# Fitting an antibody Fv to an aromatic patch on a DUF2188 protein

How do you grip a surface made mostly of rings? The site on this bacterial DUF2188 domain-containing protein is rich in tryptophan, tyrosine, phenylalanine and histidine. A binder has to cover those greasy faces while accommodating the polar groups along their edges. All structures and binding changes here are computational predictions, not experimental observations.

Target sequence, possibly one domain of the full protein: MKRADLDTVLTHDGREWVVRADGIEARGADWGELDESLRRALAGSGRYAPGSRVRVFMGFDFETLPRWLRQYHYHYFNRWVEIRV

Starting Fv: VH: DVQLQESGPSLVKPSQTLSLTCSVTGDSVEKGMWSWIRKFPGNRLEYMGFVLVEWFKFYNPSLKSRISITRDTSKNQYYLDLNSVTTEDTATYYCANLHDAYWGQGTLVTVSA VL: DIVLTQSPATLSVTPGNSVSLSCRASQSVYDYLHWYQQKSHESPRLLIKYASTLHSGIPSRFSGSGSGTDFTLSINSVETEDFGMYFCQQDGDHLATFGGGTKLEIK

Computed backbone of the complex, before any changes:
């Protein structure tokens, strides 16, 4: 069973994916750009040693979805990613 | 009564782009999880990806930047583009909506010089 | 990728007998496991959804059981129209995957 080192909230604002956690924000037009943006934010935060592996859970905020999208199981929207700082 | 029908070339040369169309009747492509799936010789099935909305698409990592799935709600169609094909892309291609259990009849695409 | 391993690869049966087909997942897919039948020259046909729910229009001789990593499709009193390929499919994450299939053939 996976455990997260960092729990975050994932949304999409119509142009970009956005990830937010306490004091951290990352954005990207796709998941690759989002994940690189998150790596830079974690590195710049001073909270993680260089080279650290951070297991990140990105839980999608269903309140931001149109009702018809909410019929799908949230595992389609949620992401697990490992970031090497 | 919902029907999905694949159309496009049956023969594509290596290095070219495979482009297929799925025409949908009886339901709107504006809402739904619209997918492409292929069956290789030897009966192995591979999920290629889906389009849900313009900002939420998913592609099988094995296909990386070679694949694009798009839709045209005015024509009620959605599309597969697979770039830089090789003979290993020879397969029967299905359009499908797995959540509602809709499948097209499948179209065989052969990649050959 | 979540790997689905189906066994046996081929199952020979005399019509009227009952059979069970196995699907094992490389990690838990909870109950997001579905069963399809595919006959030659046809599209896949959904039989069972969410491990055990019979799809509308499918004969009651088909049933599914299991959860997590171990799943079974059972066919009571196999009929001649049941011969063909059977696939399990999971969608417990973004990437749906399919098992390699079990061929059900006449003995």
């Amino acid at each position: 069973m996976k455990r997260a080192d960092l729990d975050t909230v994932l949304t999409h604002d119509g142009r970009e994916w956005v990830v937010r956690a306490d004091g951290i924000e990352a954005r990207g037009a796709d998941w690759g750009e989002l994940d690189e943006s998150l790596r830079r934010a974690l590195a710049g935060s001073g909270r993680y040693a260089p080279g650290s592996r951070v297991r990140v859970f990105m839980g999608f905020d269903f309140e931001t979805l149109p009702r018809w999208l909410r019929q799908y199981h949230y595992h389609y929207f949620n992401r697990w990613v490992e970031i090497r700082v | 009564d919902v029907q999905l029908q694949e159309s496009g070339p049956s023969l594509v040369k290596p290095s070219q782009t495979l482009s297929l169309t799925c025409s949908v009747t009886g339901d709107s492509v504006e809402k739904g999880m619209w997918s492409w799936i292929r069956k290789f010789p030897g009966n192995r099935l591979e999920y290629m990806g889906f389009v849900l909305v313009e900002w939420f698409k998913f592609y099988n990592p094995s296909l990386k930047s070679r694949i694009s799935i798009t839709r045209d709600t005015s024509k009620n169609q959605y599309y597969l583009d697979l770039n830089s094909v090789t003979t290993e892309d020879t397969a029967t291609y299905y359009c499908a909506n797995l959540h509602d259990a809709y499948w097209g009849q499948g179209t065989l695409v052969t990649v050959s010089a | 990728d979540i790997v689905l391993t189906q066994s046996p690869a081929t199952l020979s049966v005399t019509p009227g007998n009952s059979v069970s087909l196995s699907c094992r997942a490389s990690q838990s897919v909870y109950d997001y496991l579905h069963w399809y039948q595919q006959k030659s020259h046809e599209s896949p046909r959904l039989l069972i959804k969410y491990a055990s729910t019979l799809h509308s229009g499918i004969p009651s001789r088909f049933s599914g059981s299991g959860s997590g990593t171990d799943f079974t499709l059972s066919i009571n009193s196999v009929e001649t129209e049941d011969f063909g390929m059977y696939f399990c499919q999971q969608d417990g994450d973004h990437l749906a995957t399919f098992g390699g299939g079990t061929k059900l053939e006449i003995k």

Numbering is sequential along each chain and follows no antibody scheme. Binder residues are marked VH or VL, and unmarked residues belong to the target. Each mutant is built on, and compared with, the best design so far, which I call the parent sequence.

## The VH contacts around Tyr72

The first swap is VH H99M, in CDR-H3, where the histidine rests against Tyr72. With it introduced, predicted affinity falls. The model cannot place this mutant reliably, so its contacts are unknown. A flexible methionine may be a poorer partner for the tyrosine than a flat, polar ring.

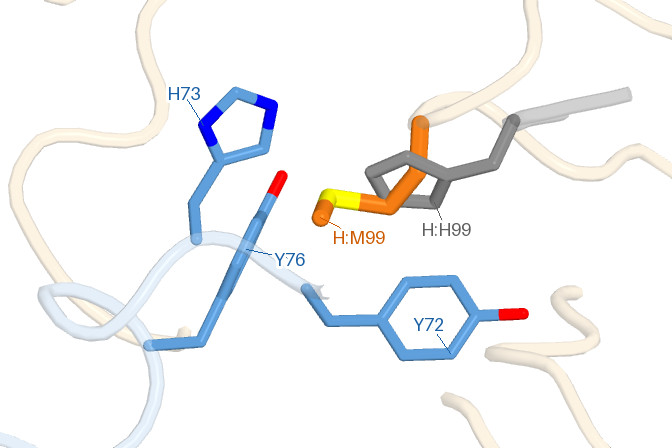
VH H99M near target Tyr72, His73 and Tyr76, with the old side chain in gray, the new one in orange and the target in blue. Throughout, dashed lines are the polar contacts of just the one model drawn; the text follows the consensus of the predictions, so the two can differ.

Next is VH M33L + VL D93M. VH Met33, in CDR-H1, lies against Tyr72 and Tyr76 and has a backbone hydrogen bond with Tyr72, while VL Asp93, in CDR-L3, only grazes His75 and Tyr76. The pair is predicted to disfavor complex formation. No dependable pose emerges. Branched leucine might fit the tyrosines less well, but either swap could be responsible.

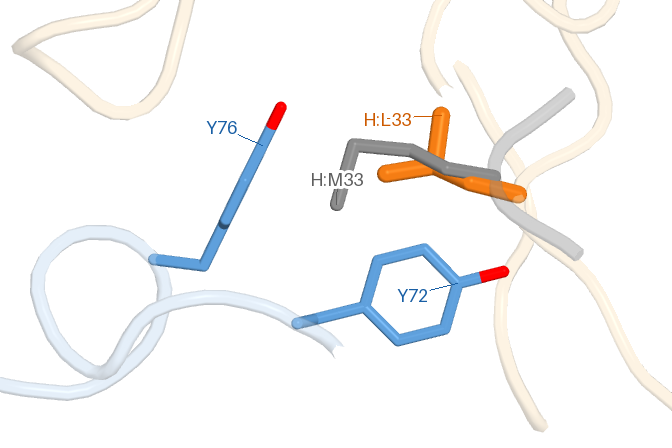
VH M33L beside target Tyr72 and Tyr76.

## CDR-H2 and the hydrophobic face

VH V53I + VH W55R + VH F56N alters much of CDR-H2. VH Val53 touches Trp68 and Leu69. VH Trp55 spans His12, Trp17, Phe60, Leu65 and Leu69, and VH Phe56 meets Trp17, Trp31, Tyr76 and Phe77. This mutant is predicted to bind far less tightly than the parent sequence. Its placement is uncertain, but trading two large rings for a charge and a small amide plausibly gives up a lot of hydrophobic contact.

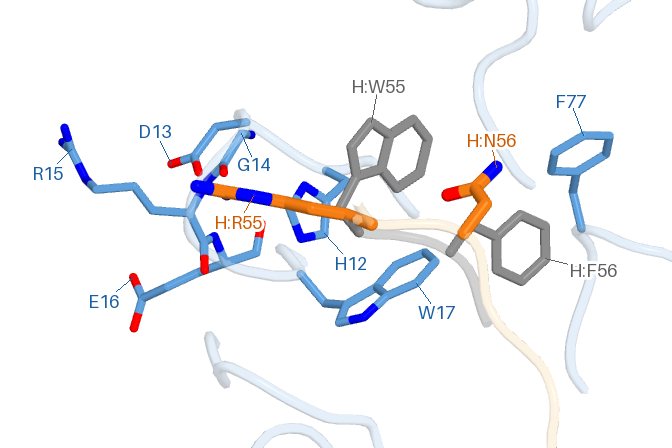
VH W55R and VH F56N overlaid on the parent pose, with target His12 through Trp17 and Phe77.

Now take VH L52K + VH F56V + VL D91E. VH Leu52 sits among Trp68, Leu69, Tyr72 and Phe77, and VH Phe56 has the aromatic partners just described. VL Asp91, in CDR-L3, has a backbone hydrogen bond with His75 and both touches and hydrogen-bonds to Tyr76. With these applied, predicted binding is sharply reduced, and the model settles on no clear arrangement. Burying a lysine among hydrophobic residues is one suspect, though the smaller valine and longer glutamate could also contribute.

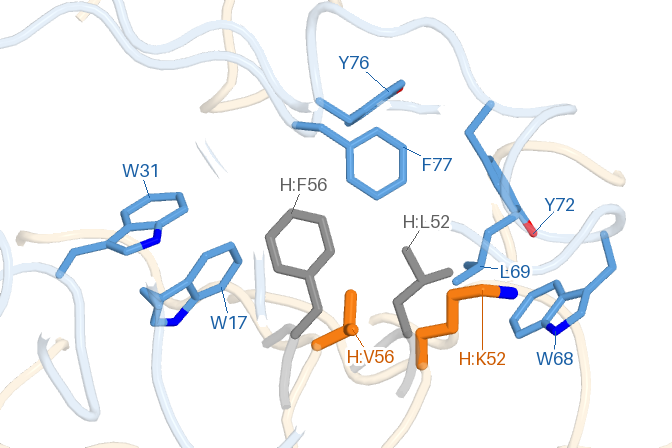
VH F56V and VH L52K overlaid on the parent pose, with target Trp17, Trp31, Trp68, Leu69, Tyr72, Tyr76 and Phe77.

VH L52G removes that leucine side chain, with its four hydrophobic partners, and changes nothing else. The prediction: a much worse binder. There is no trustworthy complex to inspect, but this time the loss belongs to one position. Glycine probably leaves a cavity and may also loosen the loop.

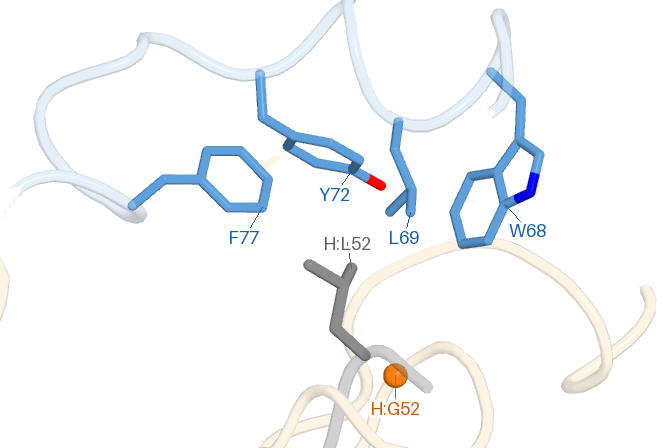
VH L52G overlaid on the parent pose, among target Trp68, Leu69, Tyr72 and Phe77.

## Both chains along the helix carrying His75 and Tyr76

VH G32D + VL Y32G changes the first CDR of each chain. VH Gly32 brushes Trp68 and Tyr72, while VL Tyr32 leans on His73 and His75 and hydrogen-bonds to His73. Given both swaps, the Fv is expected to bind much worse. The pose is unresolved. The mutant loses a contacting ring and puts a carboxylate where there may be little room, and either could be costly.

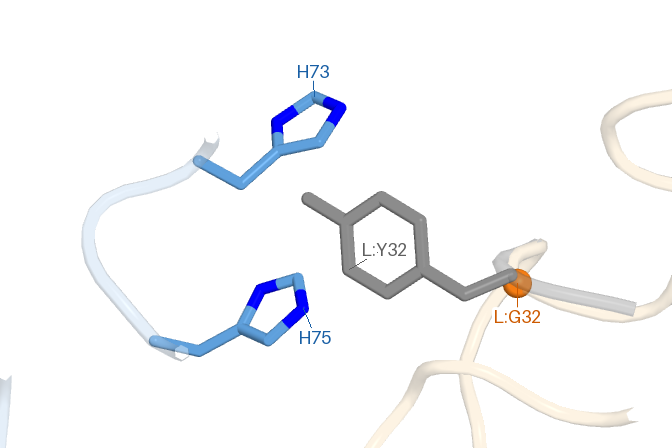
VL Y32G overlaid on the parent pose, next to target His73 and His75.

VH M33W + VL D91N changes the methionine lying on Tyr72 and Tyr76 and the aspartate bonded to His75 and Tyr76. With these introduced, computed affinity rises, and the mutant becomes the parent sequence.

VH Trp33 contacts both tyrosines, though without the backbone bond, and VL Asn91 keeps the aspartate's interactions. Elsewhere, VL Tyr32 gains a hydrogen bond to His75, VH Val53 loses Leu69, and VH Phe56 loses Tyr76. An indole offers the tyrosines a broader face, and a neutral amide is cheaper to bury than a carboxylate. Either or both could explain the gain.

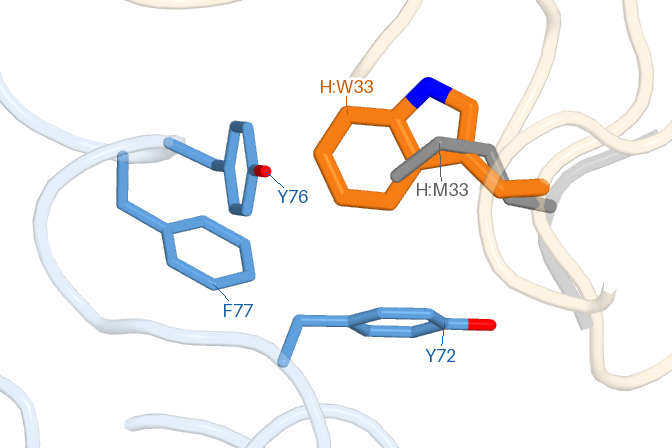
VH M33W with target Tyr72, Tyr76 and Phe77.

VL D31S replaces a CDR-L1 aspartate that has no stable contact with the target. It is predicted to leave complex formation essentially unaffected, and it is not kept. The serine makes no lasting contact either, as you would expect for a position outside the interface.

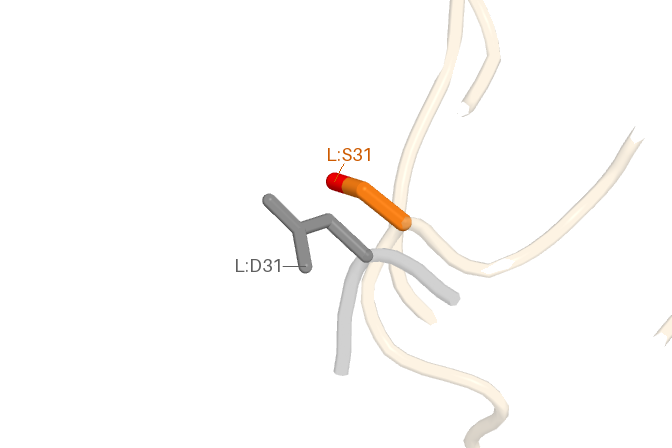
VL D31S, with no target residue near enough to show.

VH G32S + VH L52Y enlarges both the glycine skimming Trp68 and Tyr72 and the leucine nestled among Trp68, Leu69, Tyr72 and Phe77. The mutant is expected to bind far less tightly than the parent sequence, and it cannot be placed with confidence. Crowding at either position is plausible. Glycine, lysine and tyrosine at VH 52 have now all appeared in large predicted losses, suggesting a pocket particular about size and polarity, although only glycine is tested alone.

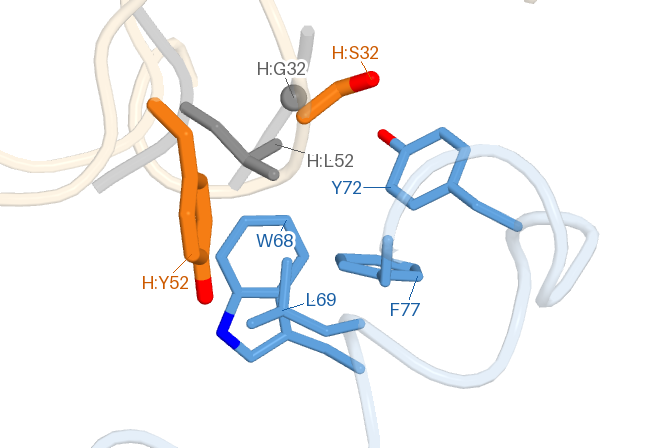
VH L52Y and VH G32S overlaid on the parent pose, with target Trp68, Leu69, Tyr72 and Phe77.

VL Y32A trims the tyrosine that now touches and hydrogen-bonds to His75. With it applied, modelled binding is reduced. The alanine only just reaches His75 and Tyr76. VH Trp33 picks up Phe77 and VH Phe58 picks up Trp31, but VH Leu52 loses Phe77 and VL His94 loses its bond to the Tyr76 backbone. The simplest reading is that a methyl group cannot cover His75 as the ring does.

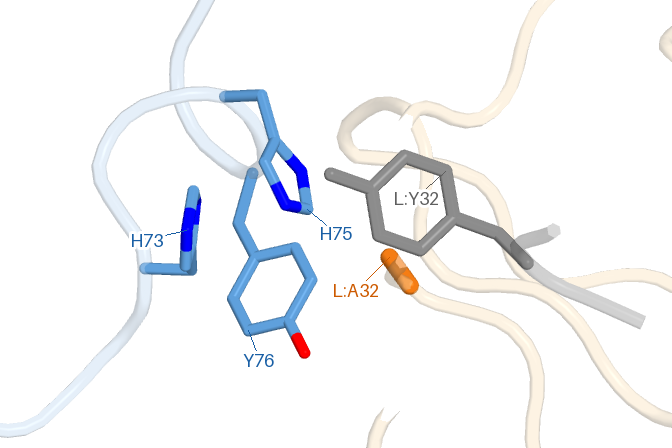
VL Y32A near target His73, His75 and Tyr76.

VH F58W + VL Y32D swaps that same partner of His75 along with a CDR-H2 phenylalanine in marginal contact with Trp31. The modelled result: a far worse binder, with no reliable pose. Losing the VL ring fits the alanine result. The larger penalty could come from the added charge or the bulkier tryptophan.

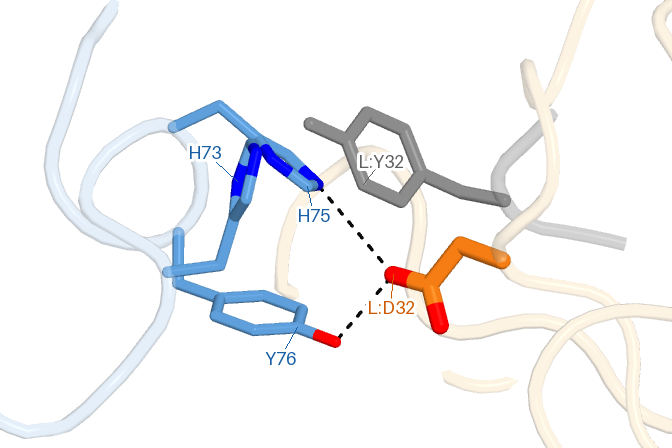
VL Y32D with target His73, His75 and Tyr76.

## CDR-L3 and the edges of the site

VL D93N neutralizes an aspartate that makes no persistent contact in the current parent sequence. Given this swap, the Fv is predicted to bind better, and the swap is carried forward.

The asparagine only grazes His75 and Tyr76. VH Val53, VH Trp55 and VH Phe58 gain Leu69, Leu65 and Trp31, respectively. Meanwhile VH Phe56 loses Trp31, and the hydrogen bonds from VL Tyr32 to His75 and from VL His94 to the Tyr76 backbone disappear. These contacts do not readily explain the gain. Shedding a charge may help, but methionine also does that and is part of an earlier losing pair.

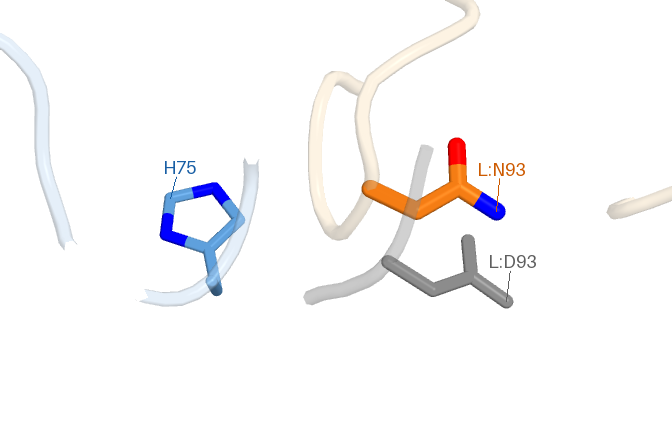
VL D93N near target His75.

In VH K31E + VH G32L + VH F58W, the outgoing CDR-H1 lysine lies on Trp68, the glycine brushes Trp68 and Tyr72, and the phenylalanine contacts Trp31. With all three introduced, predicted affinity falls steeply, and the binding mode is uncertain. Lysine can offer an indole both an aliphatic stem and a positive charge, so glutamate may be a poor substitute. VH Gly32 replacements and VH F58W also recur in large losses, though never alone.

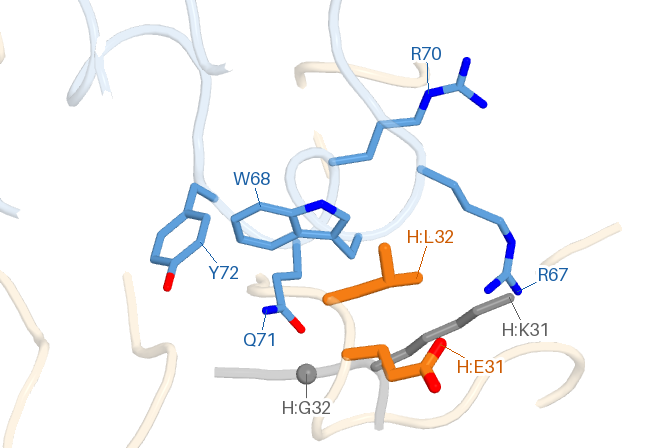
VH K31E and VH G32L beside target Arg67, Trp68, Arg70, Gln71 and Tyr72.

VL H94L replaces a CDR-L3 histidine resting on Trp31. It is expected to make little difference to complex formation, so the parent sequence stays. The leucine reaches both Trp31 and Tyr76. VH Trp55 gains Leu69, VH Phe56 gains Trp31, and VL Asn91 gains a backbone hydrogen bond with Tyr76. Against that, VH Val53 loses Leu69, VH Phe58 loses Trp31, and VH His99 loses a hydrogen bond to Tyr76. The gains and losses may simply cancel.

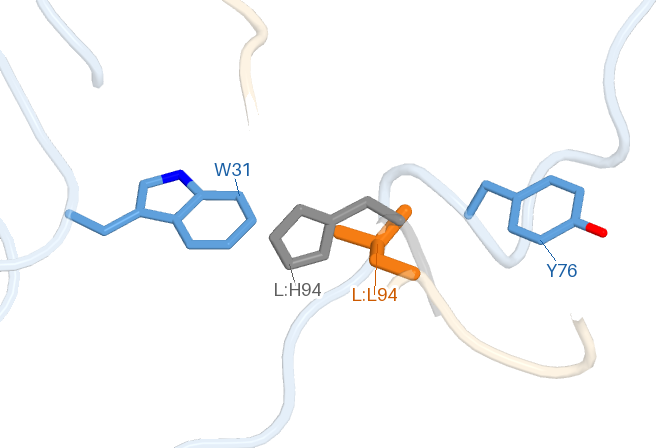
VL H94L with target Trp31 and Tyr76.

VH K31L + VH W33M + VH F58Y changes the lysine on Trp68, the tryptophan on Tyr72 and Tyr76, and the phenylalanine on Trp31. This mutant is predicted to bind much less tightly than the parent sequence, and the model finds no convincing pose. The result is consistent with VH Trp33 being useful. However, the starting design forms a modelled complex with methionine there, so the other swaps may well share the blame.

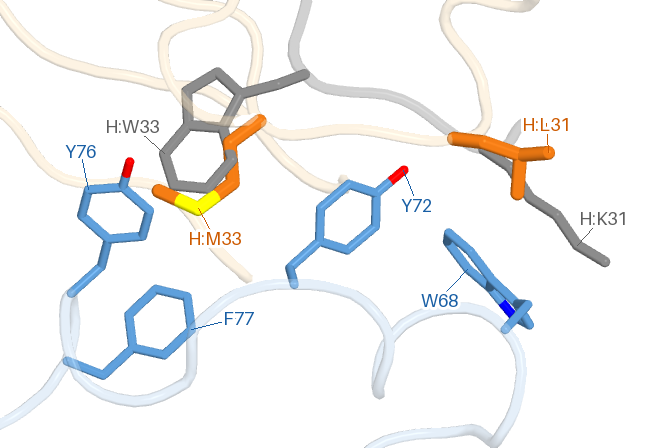
VH W33M and VH K31L with target Trp68, Tyr72, Tyr76 and Phe77.

VL D31S + VL G92H pairs the out-of-contact aspartate with a CDR-L3 glycine that skims His75. With both applied, computed binding is reduced.

VL His92 does form a backbone hydrogen bond with His75. VH Trp55 trades Leu65 for Leu69, VH Phe56 gains Trp31, and VL His94 regains its bond to the Tyr76 backbone. VH Val53 loses Leu69, and VH His99 loses its bond to Tyr76. The serine, still out of contact, looks neutral in an earlier parent, so suspicion falls on the histidine in this setting. The contacts give no clear cause.

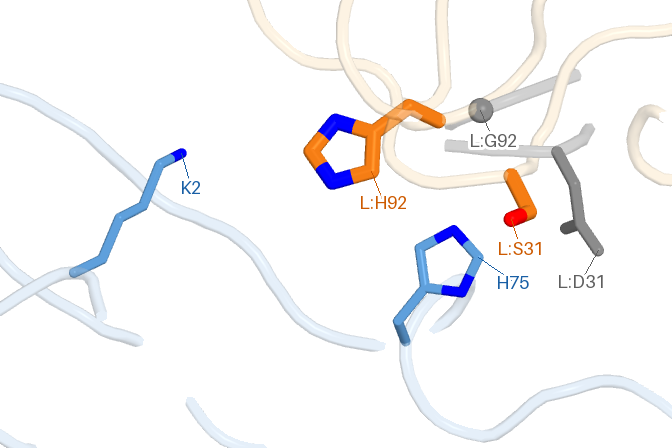
VL G92H and VL D31S with target Lys2 and His75.

VH A101G + VL G92H + VL H94L combines a CDR-H3 alanine that has no regular target contact, the glycine near His75, and the histidine on Trp31. The prediction: a better binder, which becomes the parent sequence.

VL His92 now lies against His75 as well as making the backbone bond, and VL Leu94 covers Trp31 and Tyr76. VH Gly101 stays out of contact. VL Tyr32 gains Tyr76, VH Phe56 gains Trp31, and VH Trp55 trades Leu65 for Leu69, while VH Val53 loses Leu69 and VH Phe58 loses Trp31. Neither VL swap helps in its earlier mutant, so they may work together, or the glycine may let CDR-H3 settle differently. No single swap can take the credit.

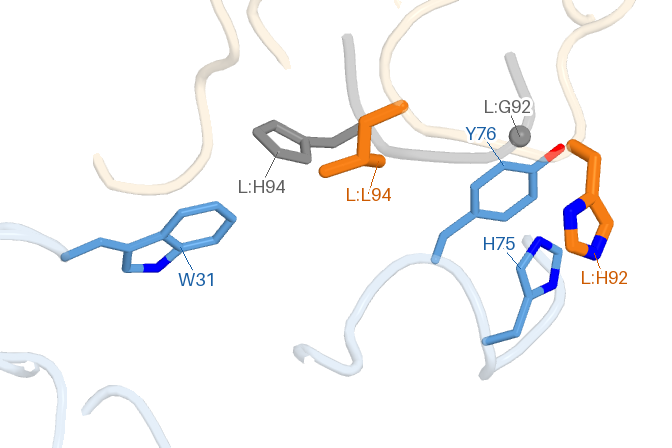
VL H94L and VL G92H with target Trp31, His75 and Tyr76.

## The whole interface

That last mutant is the best design overall. It carries VH M33W + VH A101G + VL D91N + VL G92H + VL D93N + VL H94L, has a confidently modelled interface, and is predicted to bind far better than the starting Fv.

Final Fv: VH: DVQLQESGPSLVKPSQTLSLTCSVTGDSVEKGWWSWIRKFPGNRLEYMGFVLVEWFKFYNPSLKSRISITRDTSKNQYYLDLNSVTTEDTATYYCANLHDGYWGQGTLVTVSA VL: DIVLTQSPATLSVTPGNSVSLSCRASQSVYDYLHWYQQKSHESPRLLIKYASTLHSGIPSRFSGSGSGTDFTLSINSVETEDFGMYFCQQNHNLLATFGGGTKLEIK

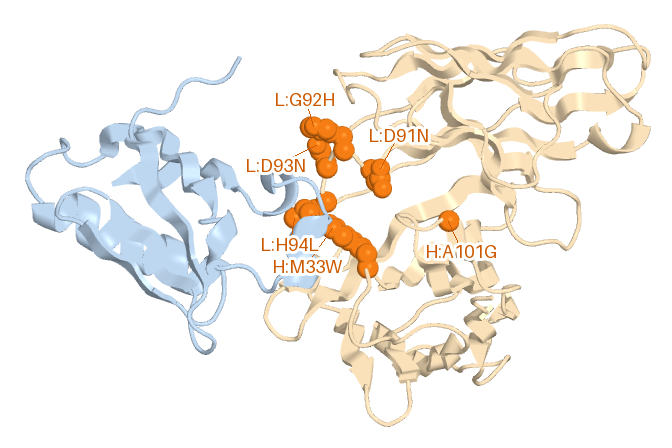
The final complex, with the target in pale blue, the binder in pale orange and side chains that differ from the start as orange spheres.

So what does this target want? The predictions favor broad, mostly uncharged coverage of its rings. On VH, that means a medium-sized aliphatic residue, Leu52, among the target's Trp68, Leu69, Tyr72 and Phe77. They also favor large aromatics, with VH Trp33 on Tyr72 and Tyr76, VH Trp55 on His12, Trp17 and Leu69, and VH Phe56 on Trp17, Trp31 and Phe77, though none of these three is tested alone. VH His99 is preferred to methionine beside Tyr72.

On VL, the predictions favor a ring at 32 against His75 and neutral amides at 91 and 93, with only the swap at 93 isolated. VL His92 on His75 and a hydrophobic VL Leu94 on Trp31 and Tyr76 are supported only together with VH Gly101.

They argue against stripping the side chain from VH Leu52 or VL Tyr32. On the weaker evidence of combined swaps, they also discourage putting charges into the hydrophobic CDR-H2 contacts, enlarging VH Gly32 or VH Phe58, and replacing VH Lys31.